Interviewer: The target is an iron chaperone from Bacillota: MSWQMPTFALHGNLVHFAAHKNHIGFYPGPSGIDAFKHELSEYKGAKGSVQFPLDKLLPYDLISRVVKFRVTENTKLAANRLKKKN

The starting nanobody is: DVQLVESGGGLVQPGGSLRLSCAASESLSNLPQLAWYRQGPGEQRELVAVILGEVIAIYADSVKGRFTISRDNAKNMVYLLMSNLRPEDTAVYYCNRAPSEPWGQGTQVTVSS

Modelled complex:
């Protein structure tokens, strides 16, 4: 057990980013958006996505927490699938 | 404000590689967001790549798979490694935190046969 702060490594297949002319699209999926909807409510978005304007700094701490949530969630789902297979 | 100085541009043939450098005047631990932008002839400035913290890298679709943004906290440097360059990549490249911040002089990249 030697997990270091700061940022966890990003898995591309769990979340997605897209750079657009005036914003970054962030696609953590519906569970990621729903889990953080209060903190994300100030941004334009949809069920599985949110837009961060490029004219100001991105909310790095919030993004990191949403990504970490999705990593943890996906790890639990993978473990459950292995159990059901047996 | 933070001083950011771009370097590493030059003339290169299609298919070639270059590494751009962005030197920061203060510790990168205080700069969680840095980005590369570019402006081609007659075009508006556009985002190329962003690094958030140490590990989150985000790319414009036009450069995905060819460009890599990275940071070296010990040297206070952010890099853009450009591979498989195309004439369309010809531009002045800028390093900045966000478009609302002051722009530097940039570094010219020219890709031509």
């Amino acid at each position: 057990m030697s997990w270091q702060m700061p940022t966890f490594a990003l898995h591309g297949n769990l979340v997605h980013f897209a750079a657009h002319k005036n914003h970054i699209g962030f696609y953590p999926g519906p569970s990621g958006i729903d889990a953080f909807k209060h903190e994300l409510s100030e941004y334009k978005g949809a069920k599985g996505s949110v837009q961060f304007p490029l004219d100001k700094l991105l909310p790095y701490d919030l993004i990191s927490r949403v990504v970490k949530f999705r990593v943890t969630e996906n790890t639990k789902l993978a473990a459950n699938r292995l159990k059901k297979k047996n | 404000d933070v001083q950011l100085v771009e370097s590493g541009g030059g003339l290169v043939q299609p298919g070639g590689s270059l590494r751009l450098s962005c030197a920061a005047s203060e510790s990168l631990s205080n700069l969680p967001q840095l980005a590369w932008y570019r402006q081609g002839p007659g075009e508006q400035r556009e985002l190329v790549a962003v690094i958030l913290g140490e590990v989150i890298a985000i790319y414009a679709d036009s450069v995905k798979g060819r460009f890599t943004i990275s940071r070296d906290n010990a040297k206070n440097m952010v890099y853009l490694l450009m591979s498989n360059l195309r004439p369309e990549d010809t531009a002045v490249y800028y390093c900045n935190r966000a478009p609302s911040e002051p722009w530097g002089q940039g570094t010219q990249v020219t890709v031509s046969s």

Designer: Every structure and binding outcome here is a computed prediction, with no affinity measurements behind it.

Interviewer: Numbering each chain sequentially, what does the mutation Q33L do in CDR1?

Designer: Gln33 packs against target Leu57 and Leu58 and hydrogen-bonds to the latter's backbone. The swap is predicted to diminish binding, leaving no reliable pose. Leucine cannot make that bond, though its shape could equally be the problem.

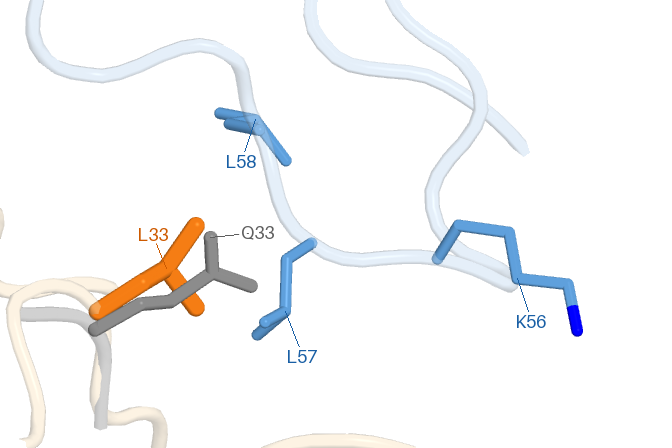
Q33L overlaid on the earlier pose near target Leu57 and Leu58, with the old side chain gray, the new orange and the target blue. Throughout, dashed lines are the polar contacts of just the one model drawn; the text follows the consensus of the predictions, so the two can differ.

Interviewer: And P32W, next door?

Designer: Pro32 rests on target Tyr60. The predicted effect is negative, and the placement becomes uncertain. Tryptophan may be too bulky here.

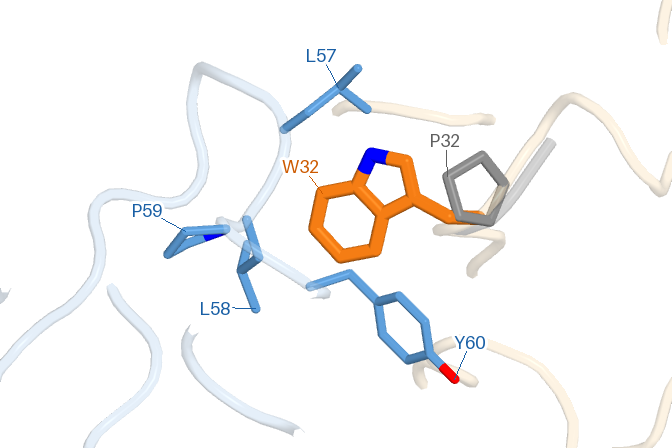
P32W overlaid on the earlier pose near target Pro59 and Tyr60.

Interviewer: What about E54V, I58V and Y59H in CDR2?

Designer: Ile58 packs against target Phe17 and Ile24, while Glu54 and Tyr59 graze target Tyr60 and Ala19, respectively. This is a poorer predicted binder, without a settled pose. Shortening Ile58 might loosen hydrophobic packing, but no mutation is isolated.

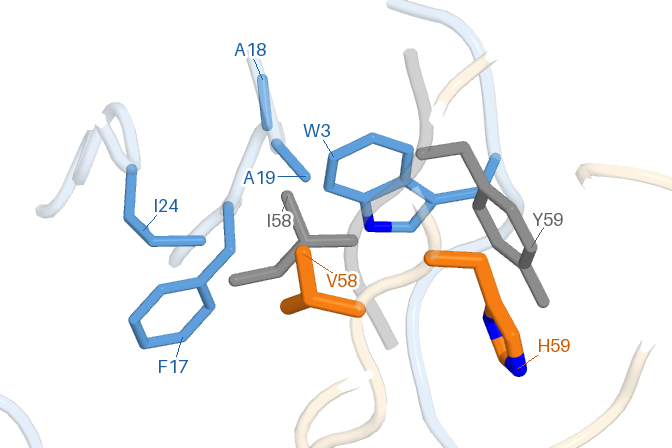
I58V and Y59H near target Phe17, Ala19 and Ile24.

Interviewer: How does L52Q fare?

Designer: Leu52, in CDR2, lies against target Leu58 and Tyr60. The modelled interface deteriorates and loses definition. A polar amide probably suits that greasy surface less well.

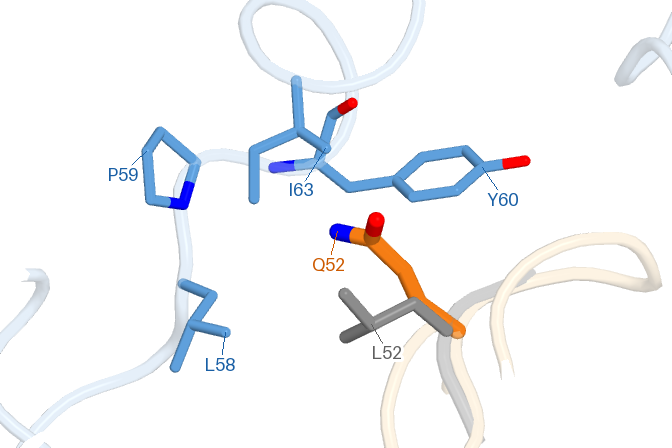
L52Q overlaid on the earlier pose near target Leu58 and Tyr60.

Interviewer: And L52A with Y59W and R97V?

Designer: Besides Leu52's packing and Tyr59's light touch, this involves CDR3's Arg97, which leans on target Leu57. The combination is predicted to weaken binding, with no dependable pose. Alanine may leave a gap, though either companion could be responsible.

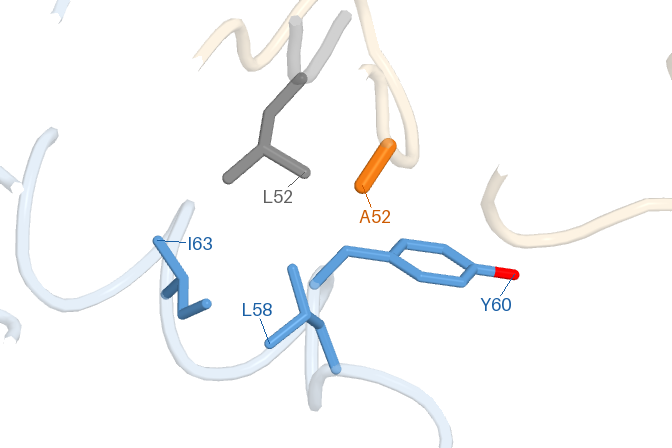
L52A near target Leu58, Tyr60 and Ile63.

Interviewer: What happens with P32L and Q33V together?

Designer: Pro32 meets target Tyr60, and Gln33 meets target Leu57 and Leu58. The predicted effect is negative, and the nanobody's position is unclear. A backbone hydrogen bond is forfeited, but that need not be the cause.

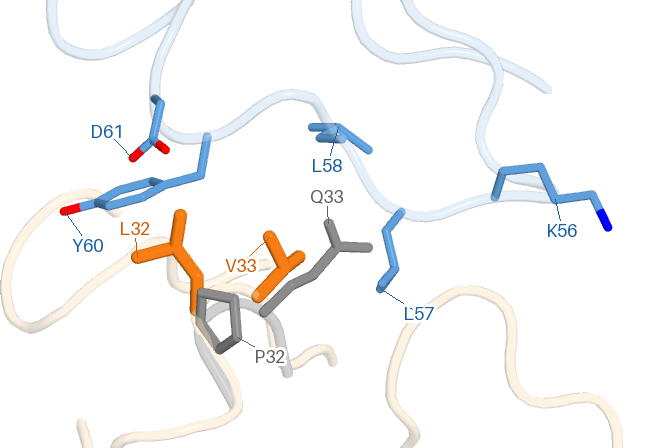
P32L and Q33V overlaid on the earlier pose near target Leu57, Leu58 and Tyr60.

Interviewer: What about reversing a charge with R97E?

Designer: Arg97 packs on target Leu57. Glutamate makes a poorer predicted binder with no convincing pose. Its shorter, acidic side chain may cover the leucine less well. The starting sequence remains the working design.

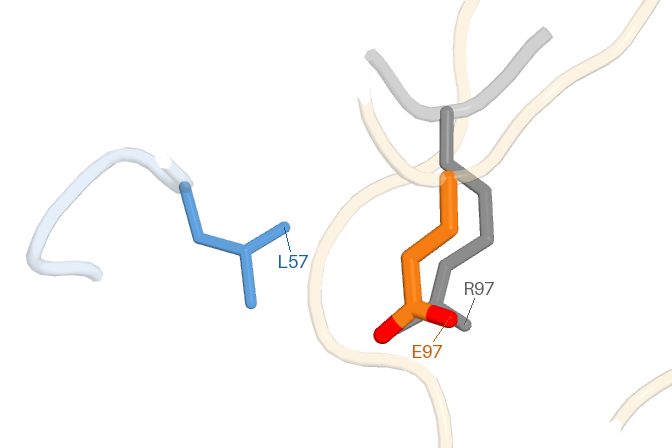
R97E beside target Leu57.

Interviewer: The next trial combines V55S, A57L and A98K.

Designer: In CDR2, Val55 touches target Thr7 and Ala9, and Ala57 has no steady partner. In CDR3, Ala98 touches target Lys56. The modelled interface improves, making this the working design.

The pose shifts. Ser55 only brushes target Met5 and Thr7, the binder's Leu57 packs on target Trp3 and Gln4, and Lys98 spans target Lys56 and Leu57. The longer side chains plausibly add packing, but the credit belongs to the group.

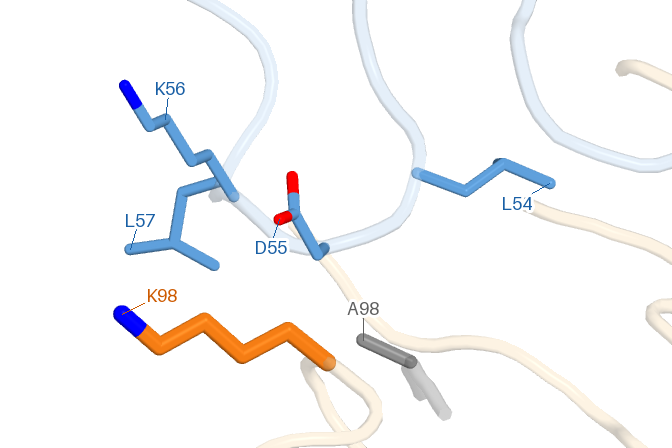
A98K near target Asp55, Lys56 and Leu57.

Interviewer: From there, what do S55K and R97N do?

Designer: Ser55 grazes target Met5 and Thr7, and Arg97 now only skims target Leu57. The pair is predicted to diminish binding. Lys55 finds no steady partner, while Asn97 keeps the faint contact. As the pose moves, framework Leu47 gains target Ile24 but Lys98 loses target Lys56, which may contribute to the decline.

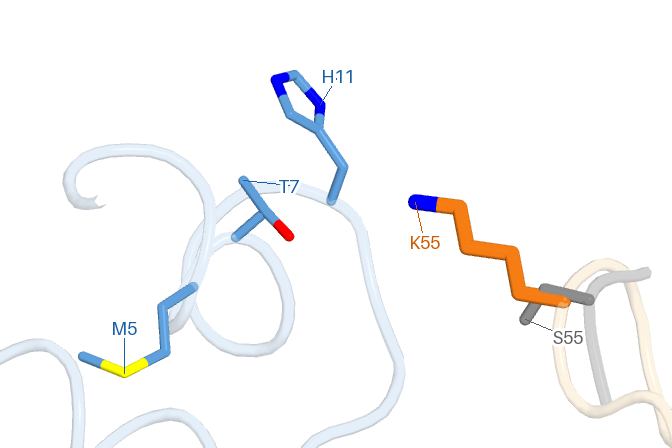
S55K near target Met5, Thr7 and His11.

Interviewer: And I58F, R97K and K98I?

Designer: Ile58 now nestles among target Trp3, Phe17, Ala19 and Ile24. Arg97 skims target Leu57, and Lys98 packs on target Lys56 and Leu57. The modelled interface deteriorates sharply, leaving no trustworthy pose. Crowding at position 58 is one possibility.

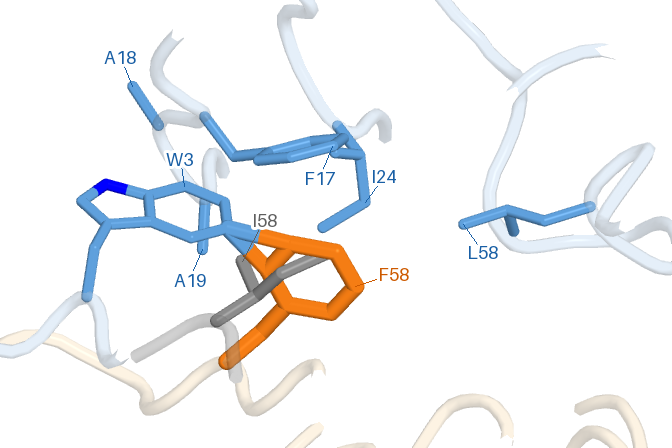
I58F among target Trp3, Phe17, Ala19 and Ile24.

Interviewer: What does I58F do alone?

Designer: It replaces the same isoleucine in that hydrophobic cluster. The predicted effect is strongly negative, again with the pose unresolved. This mutation therefore suffices for a large loss, probably because the rigid ring does not fit.

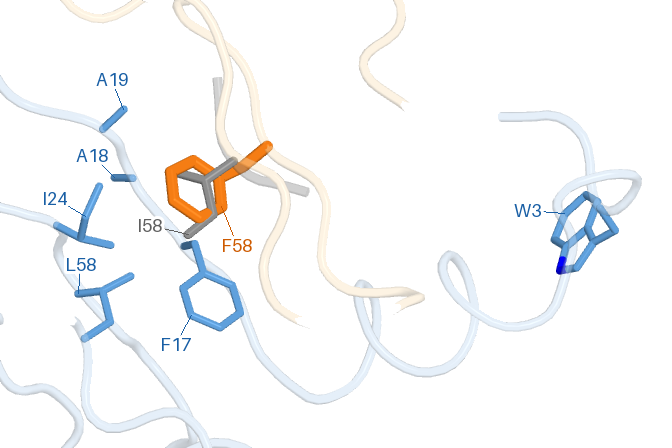
The single mutation I58F near target Trp3, Phe17 and Ile24.

Interviewer: What about I56E?

Designer: Ile56, in CDR2, packs on target Phe17. Glutamate is predicted to weaken binding greatly, and no clear pose emerges. Burying a charge against an aromatic ring is likely costly.

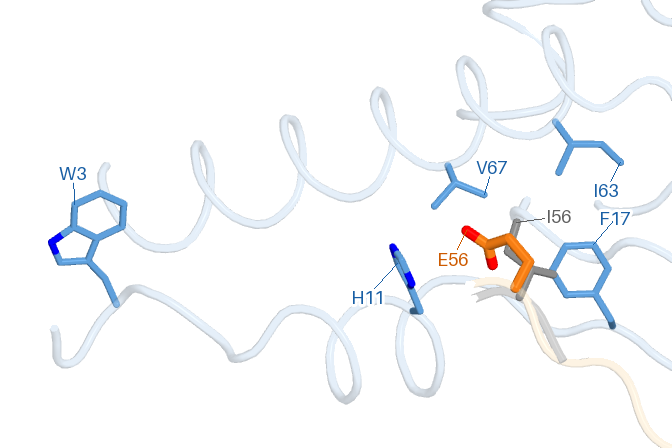
I56E near target Trp3, Phe17 and Ile63.

Interviewer: And I56T with G53P?

Designer: Ile56 covers target Phe17, while Gly53 just reaches target Tyr60. This is a far poorer predicted binder, with uncertain placement. Threonine offers less hydrophobic surface and proline may distort CDR2, but I cannot separate those effects.

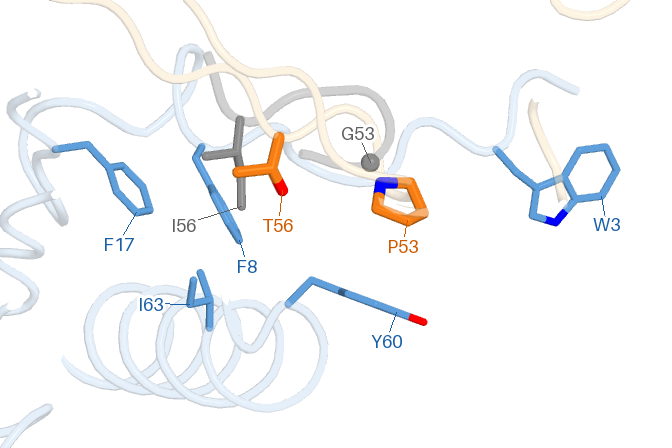
I56T and G53P near target Phe17 and Tyr60.

Interviewer: Back in CDR3, how do K98F and P99L fare?

Designer: Lys98 lies along target Lys56 and Leu57, and Pro99 along target Leu54 and Asp55. The modelled interface deteriorates badly, with no credible pose. Two hydrophobic replacements may be ill suited to this partly charged loop.

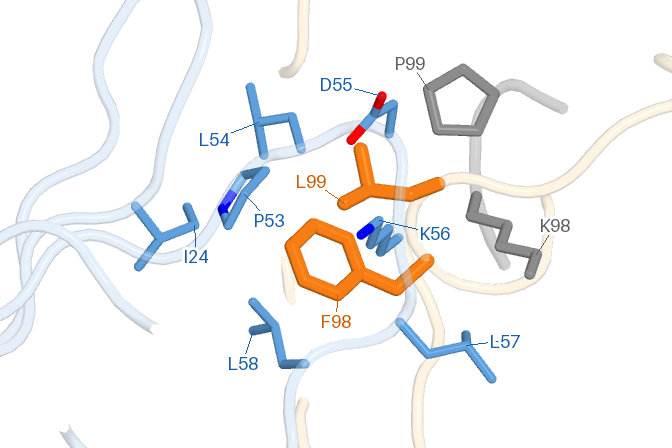
K98F and P99L overlaid on the earlier pose near target Leu54, Asp55, Lys56 and Leu57.

Interviewer: What about P32L with P99R?

Designer: Pro32 contacts target Tyr60, and Pro99 contacts target Leu54 and Asp55. Together the mutations are predicted to boost binding, and this becomes the working design.

Leu32 retains the tyrosine contact. Arg99 keeps proline's packing and adds a salt bridge to target Asp55, a hydrogen bond to target Asn22 and a backbone-to-backbone bond with target Leu54. Lys98 packs on that aspartate too, and Ser100 bonds to its backbone. Leu47 gains target Ala19 as Ile58 loses it. The polar network probably helps, since proline has neither a charge nor a backbone NH, but neither mutation is tested alone.

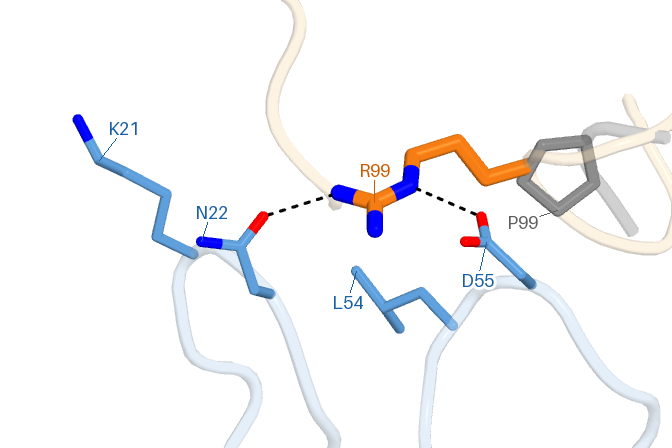
P99R near target Asn22, Leu54 and Asp55.

Interviewer: Then L52I, I58L and R99K?

Designer: Leu52 packs on target Leu58 and Tyr60, Ile58 on target Phe17 and Ile24, and Arg99 links target Asn22, Leu54 and Asp55. Predicted binding weakens greatly, and the pose is indeterminate. Each swap preserves hydrophobicity or charge, so branching or hydrogen-bond geometry may matter at one or more sites.

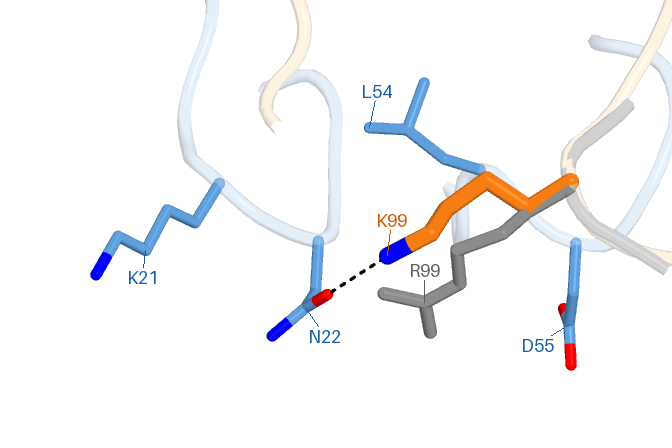
R99K near target Asn22, Leu54 and Asp55.

Interviewer: What does Q33V do in this background?

Designer: Gln33 still packs on target Leu57 and Leu58 and bonds to the latter's backbone. Valine is predicted to strengthen binding and joins the working design.

It keeps both packing contacts without the hydrogen bond. Leu52 also reaches target Ile63, and Arg99 bonds to the backbone of target Lys21. A compact side chain may let the surfaces settle together. The same Leu32 and Val33 pair fared worse in the starting design, so its value apparently depends on the CDR2 and CDR3 mutations made since.

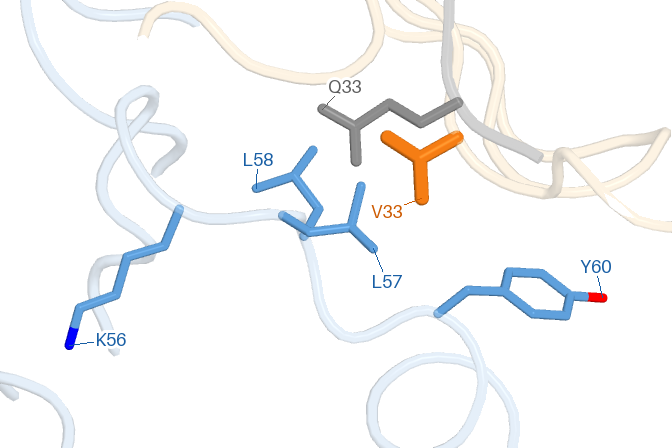
Q33V near target Leu57, Leu58 and Tyr60.

Interviewer: Which design is best overall?

Designer: That last one, carrying P32L, Q33V, V55S, A57L, A98K and P99R. It is a far better predicted binder than the start, with a confidently modelled interface.

Its sequence is: DVQLVESGGGLVQPGGSLRLSCAASESLSNLLVLAWYRQGPGEQRELVAVILGESILIYADSVKGRFTISRDNAKNMVYLLMSNLRPEDTAVYYCNRKRSEPWGQGTQVTVSS

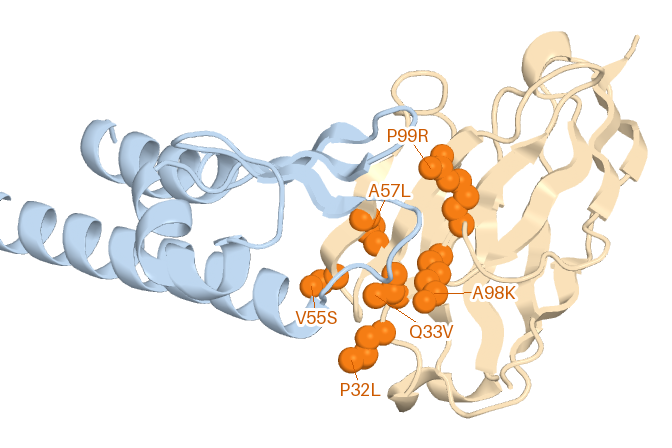
The final complex, with the target pale blue, the binder pale orange and the mutated side chains as orange spheres.

Interviewer: What does this target want from a binder?

Designer: The predictions favor well-fitted aliphatic side chains on its hydrophobic surface. The binder's Leu32, Val33 and Leu52 cover target Leu57, Leu58, Tyr60 and Ile63. Its Ile56 and Ile58 cover target Phe17 and Ile24, and framework Leu47 meets target Leu54.

At the charged loop, they favor long, basic residues in CDR3. Lys98 lies along target Asp55, Lys56 and Leu57, while Arg99 bonds to target Lys21, Asn22, Leu54 and Asp55, supported by Ser100.

They argue against large aromatics at binder positions 32 and 58, polar or charged replacements at 52 and 56, and glutamate at 97. At position 33, they favor valine with the other mutations in place, while leucine fared worse in the starting design.